Target, a phosphotyrosine protein phosphatase from Flavobacteriia: MMSYNYLFICSANKDRSKTAEDYFSTQYPNLNFESAGTNKVICDQLGTNYITLKKIENAYKIFVMENKHRDAIQKTFGYQHYNKIIVLNIKDVYQYGSKDLIDVLEKNVQIDY

Starting antibody Fv: VH: QVQLQESGPGLVAPSQSLSITCTVSGFSVSDYTVNWVRQPPGKGLEWLGMIRRNGNTNYNSALKSRLSISKDNSKSQVFLKMNSLHTDDTARYYCARGISISIEYWGQGTTLTVSS VL: DIVLTQSPASLSASVGETVTITCRASGNVGNNLAWYQQKQGKSPQLLVYYVKNLDDGVPSRFSGSGSGTQYSLKINSLQPDDFGSYYCQHSLRFLMTFGGGTKLEIK

Backbone model:
């Protein structure tokens, strides 16, 4: 039985995408969740995960917070992953683990198989 | 302004069923999780279950066989049903709005006494 | 299912003291731990969620900490309004459990 891999993407992998990974991992422990950022400089400074081709290819679905994150994936890895990228439209106004962020993640992220 | 108000029968005999209605205002039950929590006299809080915004329910595993939670979005109401009541089910019953990790807004609660 | 064990079960303290209440989980709950205050005769109120985030309007003298299976609520400089019962709570797989509670009484 294979578990589906879900990938959450923002710029820095500090607040939005990291909260999504941690929150969904606790509520759906039989599924696999990962997160990464599109800005290598910031991810290196913070010690967070920068996006890799392997993470992109292994993902069943890729949830990006904003259009610019989708654009960054397509610029770096091409357009072949278009059909599994979903733009959530979650703005960079939340801190890690805030209840408002968890609320919008739950409202906008559909976990299906 | 978010408000939740519980309404129930007050006194019920053992082996009968409980029905409590939670009427809400200031939010839509299609947008938030509603929880049921009880507190026996002088004791701690016990989570009973939730109904999530999509209508899916989750229940306390020890009580699951006796519980049913449902809602009517058009009436702004959430319902708790509990079958096969025991005197140990005597408690104050709260409905409470939250997100899936925490419970922000609580009703005043309604007291249920199970007594022959 | 995860069991939450709170200690102490009761505690007496004076206004101005600093107290710490603990919550031990029988398994890893990560960041999904919240704290509630219940004053006598009142409904519970959320204080802290996601281990350390204060809910709106909660004074900064309250702080939460912990990870894995060990969590604490600290109340600096107790005020008369702080006396009551405190409960920890976790959420995992959309299931919630409360700790047994800690009663904080005025000395």
């Amino acid at each position: 039985m294979m578990s589906y891999n879900y990938l959450f993407i923002c710029s820095a992998n500090k607040d939005r995408s990291k909260t999504a990974e941690d929150y969904f991992s606790t509520q759906y422990p039989n599924l696999n969740f990962e997160s990464a950022g599109t800005n290598k400089v910031i991810c290196d400074q913070l010690g967070t995960n920068y996006i890799t081709l392997k993470k992109i290819e292994n993902a069943y679905k890729i949830f990006v917070m904003e259009n610019k994150h989708r654009d960054a994936i397509q610029k770096t890895f091409g357009y072949q992953h278009y059909n599994k990228i979903i733009v959530l439209n979650i703005k960079d106004v939340y801190q890690y683990g805030s209840k408002d962020l968890i609320d919008v993640l739950e409202k906008n992220v559909q976990i299906d198989y | 302004q978010v408000q939740l108000q519980e309404s129930g029968p007050g006194l019920v005999a053992p082996s009968q069923s409980l029905s409590i209605t939670c009427t809400v205002s200031g939010f839509s039950v299609s947008d938030y999780t509603v929880n049921w929590v009880r507190q026996p006299p002088g004791k701690g809080l016990e989570w009973l279950g939730m109904i999530r915004r999509n209508g899916n329910t989750n229940y306390n595993s020890a009580l699951k066989s006796r519980l049913s939670i449902s809602k009517d979005n058009s009436k702004s109401q959430v319902f708790l049903k509990m079958n096969s009541l025991h005197t140990d089910d005597t408690a104050r019953y709260y409905c409470a709005r939250g997100i899936s990790i925490s419970i922000e807004y609580w009703g005043q609660g309604t007291t249920l006494t199970v007594s022959s | 299912d995860i069991v939450l064990t709170q200690s102490p079960a009761s505690l007496s303290a004076s206004v101005g003291e600093t107290v710490t209440i603990t919550c031990r989980a029988s398994g890893n709950v990560g960041n999904n731990l919240a704290w509630y205050q219940q004053k006598q005769g009142k409904s519970p109120q959320l204080l802290v969620y996601y281990v350390k985030n204060l809910d709106d309007g909660v004074p900064s003298r309250f702080s939460g900490s912990g990870s894995g299976t060990q969590y604490s609520l600290k109340i600096n400089s107790l005020q008369p309004d702080d006396f009551g019962s405190y409960y920890c709570q976790h959420s995992l797989r959309f299931l919630m459990t409360f700790g047994g509670g800690t009663k904080l009484e005025i000395k």

Numbering runs sequentially along each chain and follows no antibody scheme. Every structure and outcome here is computed, not measured.

The site has two parts. Target Y23 and T26 through P29 lie on a helix and the loop after it, and meet mainly light CDR-L3 and heavy CDR-H3. A second stretch runs from the target's Y96–S98 loop into a helix bearing K99, I102, D103, E106 and K107. At the start, light Y49 and Y50 cover that loop, light D55 forms a salt bridge with target K99, and heavy I99, I101 and R53 lie along the helix.

## Mutant 1: heavy R53W

Heavy R53W, in CDR-H2, is predicted to stabilize the complex and becomes the working design. The arginine rests against target E106 and K107, while the tryptophan keeps only K107. Nearby, heavy R52 gains a salt bridge to target E106, and the heavy D31 backbone a hydrogen bond to target K107. Placing a neutral ring beside the lysine may relieve charge repulsion. The gains apparently outweigh the loss of heavy I99 packing against target I102, and of hydrogen bonds from light N32 to target T26 and light Y49 to the target K99 backbone.

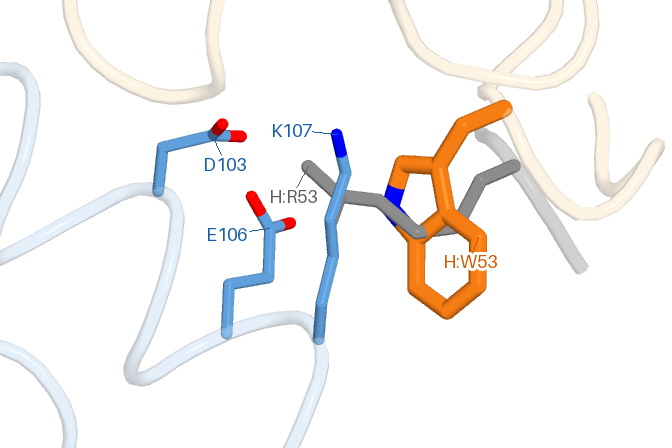
Heavy R53W, with the old side chain gray, the new one orange, and target D103, E106 and K107 blue. Each close-up shows one of several predicted models, with close polar atoms joined by dashes; the text follows the consensus of the predictions, so the two can differ.

## Mutant 2: light R93Q

Light R93Q, in CDR-L3, leaves predicted stability about the same and is not kept. Either residue touches target P29 and hydrogen-bonds to target Q27 through its own backbone, so the charge seems dispensable. Light S91 and F94 lose their hydrogen bonds to target Q27, and heavy S100 its packing against target Y23, at no evident cost.

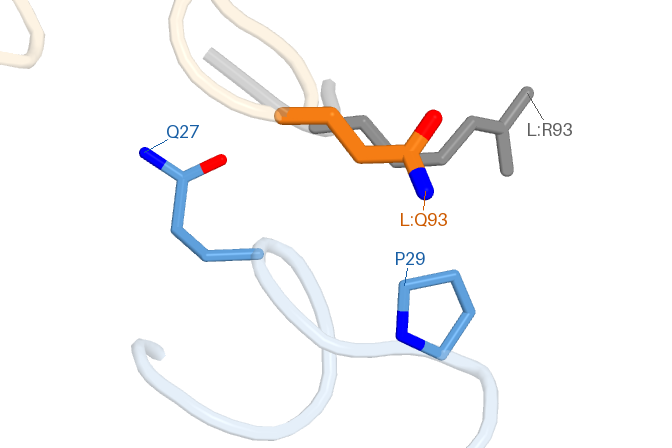
Light R93Q beside target Q27 and P29.

## Mutant 3: light N32Y

Light N32Y, in CDR-L1, is predicted to destabilize the complex severely, so asparagine stays. The tyrosine retains contact with target T26 and reaches target Y23, packing against it and bonding to its backbone. The heavy chain also gains contacts, including a salt bridge from heavy E104 to target K99. However, hydrogen bonds from light N31 to target Y96 and light S91 to target Q27 disappear. The bulky ring may push its neighbours out of position.

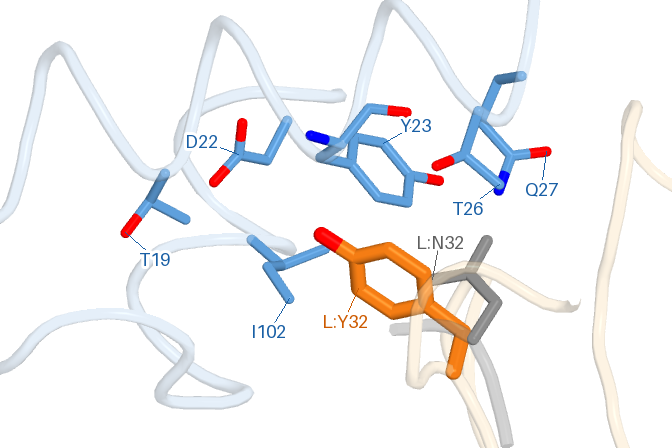
Light N32Y with target Y23, T26 and Q27.

## Mutant 4: light F94L

The CDR-L3 mutation light F94L is predicted to destabilize the complex and is dropped. Phenylalanine lies against target Q27 and Y28, with its backbone bonded to Q27, whereas leucine makes no lasting contact. Light S91 also loses its bond to target Q27, and light L92 its contact with target T26. The broad aromatic ring probably helps seat the whole loop.

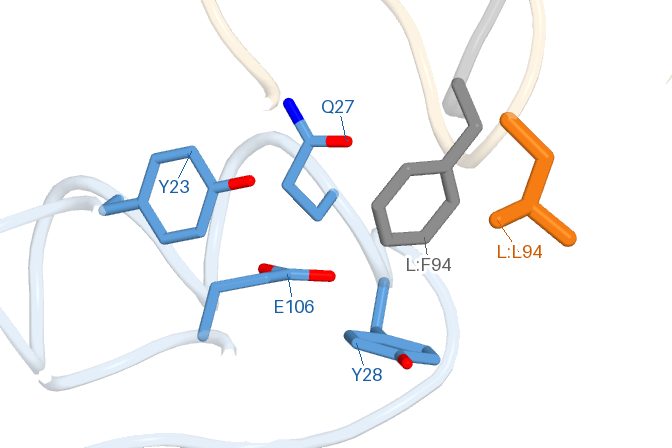
Light F94L near target Y23, Q27, Y28 and E106.

## Mutant 5: light Y50K

With light Y50K, in CDR-L2, the prediction is a large destabilization, and tyrosine is retained. Its ring covers target Y96, G97 and I102. The lysine mutant cannot be placed reliably on the target, so its contacts are unknown. A flexible, charged chain is plausibly a poor substitute on this largely nonpolar patch.

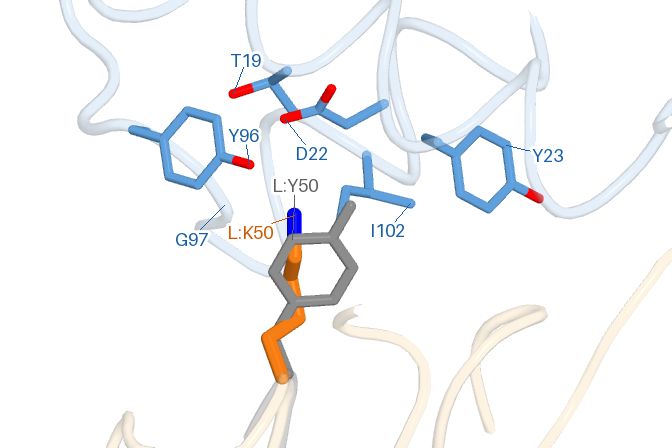
Light Y50K laid onto the working design's pose, near target Y96, G97 and I102.

## Mutant 6: light L92V

Light L92V, in CDR-L3, is predicted to stabilize the complex and joins heavy R53W in the working design. Valine sits against target T26 just as leucine does, and the only other difference is that heavy S100 stops packing against target Y23. The contacts do not explain the gain, though a shorter, branched side chain may suit the loop's shape.

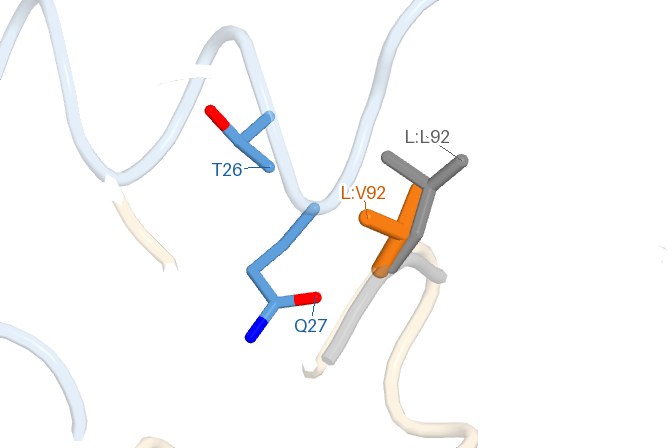
Light L92V beside target T26 and Q27.

## Mutant 7: heavy D31E

Predicted stability is essentially unchanged by heavy D31E, in CDR-H1, and aspartate stays. Both residues hydrogen-bond to target K107 through the heavy-chain backbone, which is probably why a longer acidic side chain adds nothing.

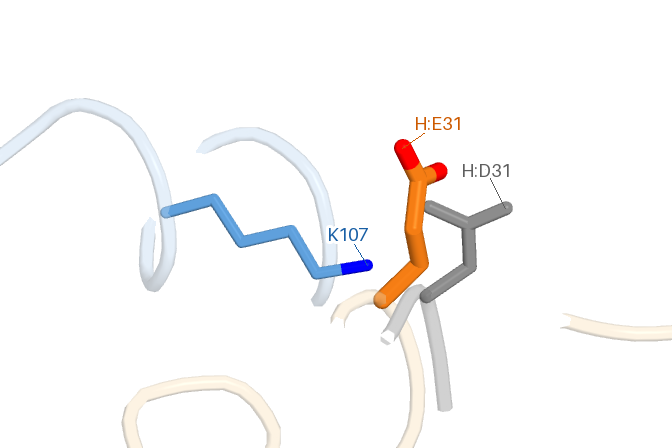
Heavy D31E beside target K107.

## Mutant 8: heavy E104D

Heavy E104D, in CDR-H3, is predicted to be about neutral and is set aside. Glutamate simply touches target K99, while aspartate forms a salt bridge with it. Light N32 and the light R93 backbone also gain hydrogen bonds to target T26. Such polar contacts may only repay the cost of stripping water from the groups involved.

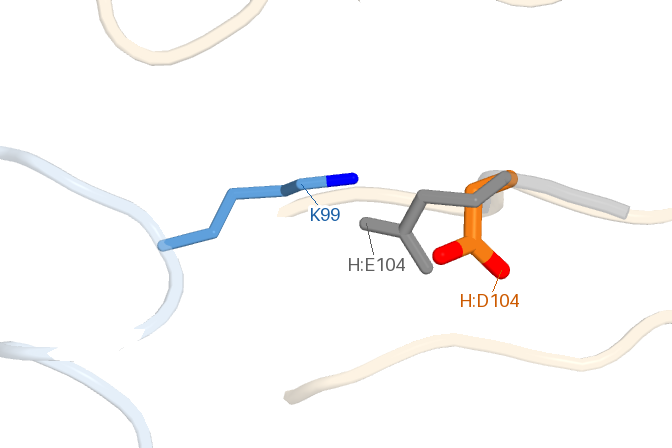
Heavy E104D beside target K99.

## Mutant 9: light R93Q

Light R93Q, now next to light V92, again makes no appreciable difference to predicted stability and is not carried forward. Its backbone bond to target Q27 and contact with target P29 persist, and heavy W53 additionally touches target E106. The repeat supports the idea that this position needs no positive charge.

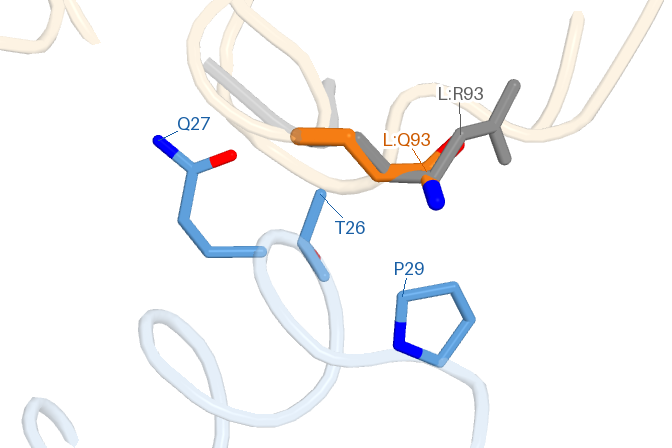
Light R93Q with target T26, Q27 and P29.

## Mutant 10: heavy I99L

The complex is predicted to be about as stable with heavy I99L, in CDR-H3, so isoleucine remains. Both isomers lie against target K99 and D103. Heavy S100 gains packing against target Y23, while target K99 gains a contact with heavy I101 and a salt bridge with heavy E104. These additions bring no clear benefit, and either aliphatic shape seems adequate.

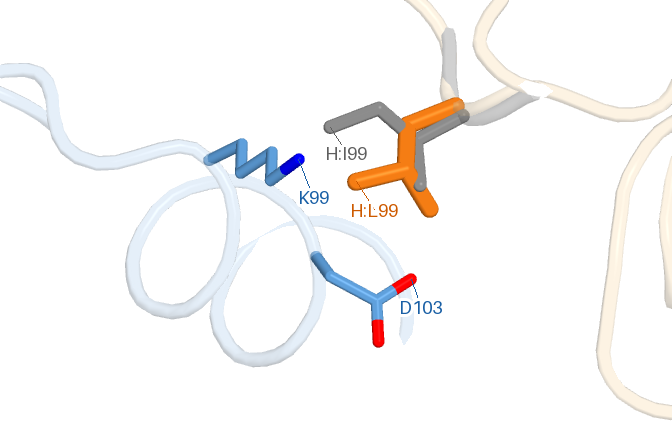
Heavy I99L beside target K99 and D103.

## Mutant 11: light Y50R

Light Y50R is predicted to destabilize the complex greatly and is discarded. Arginine still touches target G97 and I102, but a hydrogen bond replaces the packing against target Y96. Light N53 loses its bond to the target G97 backbone, and a new salt bridge from heavy E104 to target K99 does not compensate. Together with light Y50K, this suggests that the patch prefers an aromatic ring, tolerates positive charge poorly, or both.

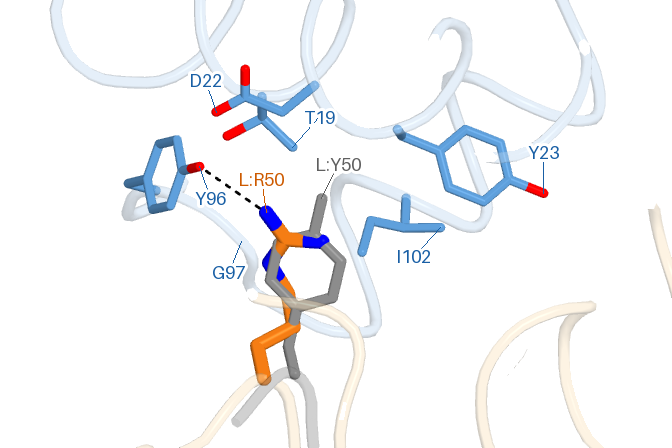
Light Y50R near target Y96, G97 and I102.

## Mutant 12: light S91N

Light S91N, in CDR-L3, has little predicted effect, and the working design stands. Asparagine takes over serine's hydrogen bond to target Q27, while light N32 and the light R93 backbone gain bonds to target T26. One small polar side chain appears to serve about as well as the other.

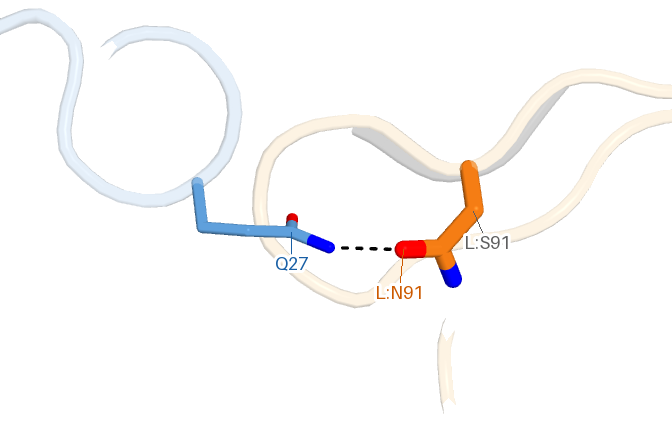
Light S91N beside target Q27.

## Mutant 13: light S91G

At the same position, light S91G is predicted to stabilize the complex and enters the working design. Glycine bonds to target Q27 through its backbone, replacing the serine bond. Light N32 trades packing against target T26 for a hydrogen bond to target Q27. The light R93 and F94 backbones release target Q27, and the former pairs with the target T26 backbone. Removing the side chain may give the loop room or flexibility that neither serine nor asparagine allows.

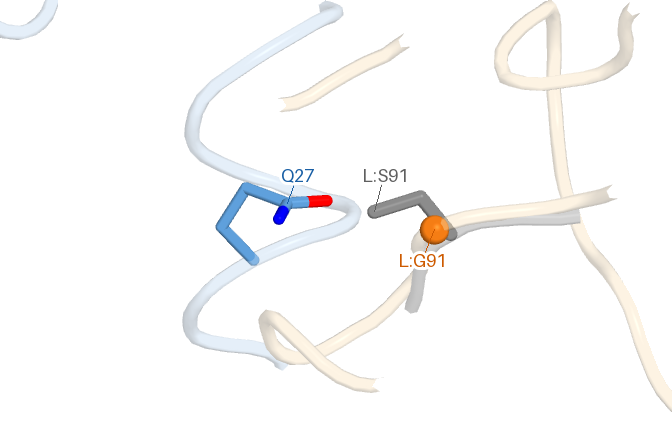
Light S91G beside target Q27.

## Mutant 14: heavy I99L

Tried with light G91 in place, heavy I99L is once more neutral in the prediction and is left out. Contacts with target K99 and D103 are preserved and nothing shifts elsewhere, consistent with a position indifferent to where the side chain branches.

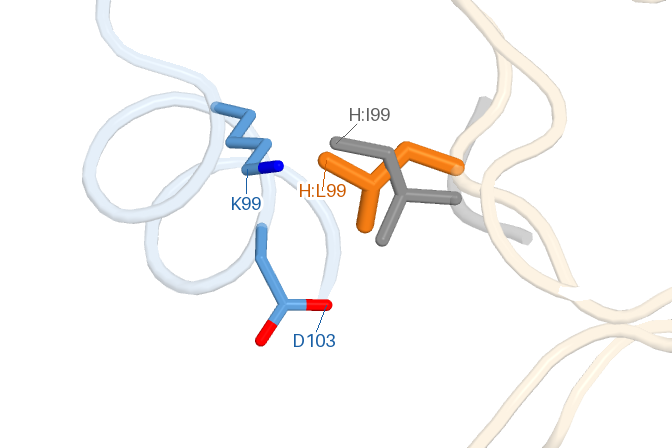
Heavy I99L with target K99 and D103.

## Mutant 15: heavy S100P

Heavy S100P, in CDR-H3, is predicted neither to stabilize nor to destabilize the complex appreciably, so serine stays. Proline gives up the hydrogen bond to target Y23 but still rests against that residue, and also reaches target E106. Light Y50 gains a bond to the target Y23 backbone. The gains and the loss may roughly cancel.

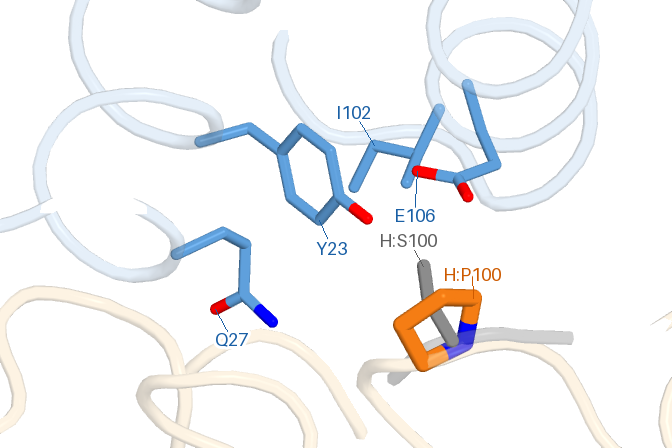
Heavy S100P among target Y23, Q27, I102 and E106.

## Mutant 16: heavy R52N

For heavy R52N, in CDR-H2, a severe destabilization is predicted, and arginine is kept. It forms a salt bridge with target E106 that the shorter, neutral asparagine cannot reproduce. Losing that pair is a likely cause, but the mutant yields no trustworthy bound structure in which to check.

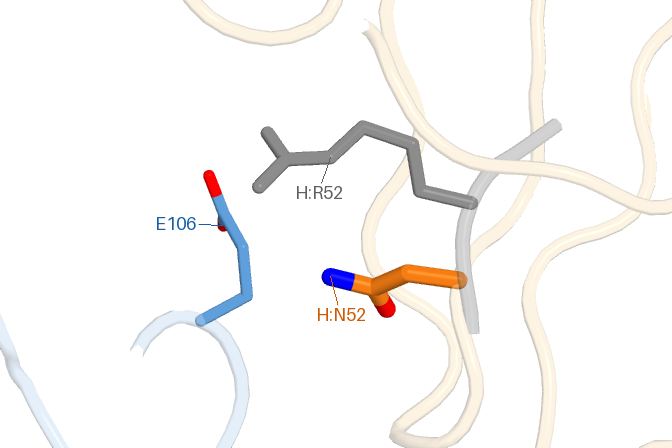
Heavy R52N beside target E106.

## The resulting design

The best design carries heavy R53W and light S91G/L92V, and its complex is predicted to be far more stable than the starting one, with a confidently modelled interface.

Final sequence: VH: QVQLQESGPGLVAPSQSLSITCTVSGFSVSDYTVNWVRQPPGKGLEWLGMIRWNGNTNYNSALKSRLSISKDNSKSQVFLKMNSLHTDDTARYYCARGISISIEYWGQGTTLTVSS VL: DIVLTQSPASLSASVGETVTITCRASGNVGNNLAWYQQKQGKSPQLLVYYVKNLDDGVPSRFSGSGSGTQYSLKINSLQPDDFGSYYCQHGVRFLMTFGGGTKLEIK

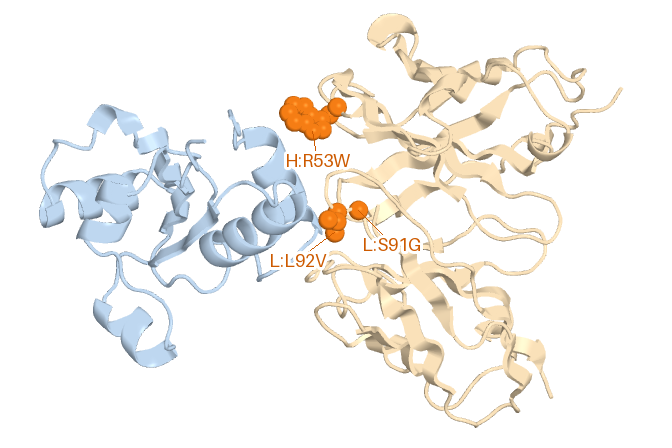
The whole final complex, with the target pale blue, the binder pale orange and the side chains that differ from the start as orange spheres.

## What this target wants

Around target E106 and K107, the predictions favor arginine at heavy 52 to pair with the acid, and tryptophan at heavy 53 to lie against the lysine. They also favor aromatic rings at light 50, over target Y96, G97 and I102, and at light 94, against target Q27 and Y28. Near target T26 and Q27, compact residues do best: glycine at light 91, valine at light 92 and asparagine at light 32.

Heavy I101 against target Y23 and I102, and light Y49 and D55 at target K99, also belong to the modelled interface, though no mutant tests them. Heavy 31, 99, 100 and 104 and light 93 accept the substitutions tried without clear gain.

The predictions argue against a basic residue at light 50, a bulky ring at light 32, leucine at light 94 and a short neutral side chain at heavy 52. An added hydrogen bond or salt bridge does not by itself signal a more stable predicted complex.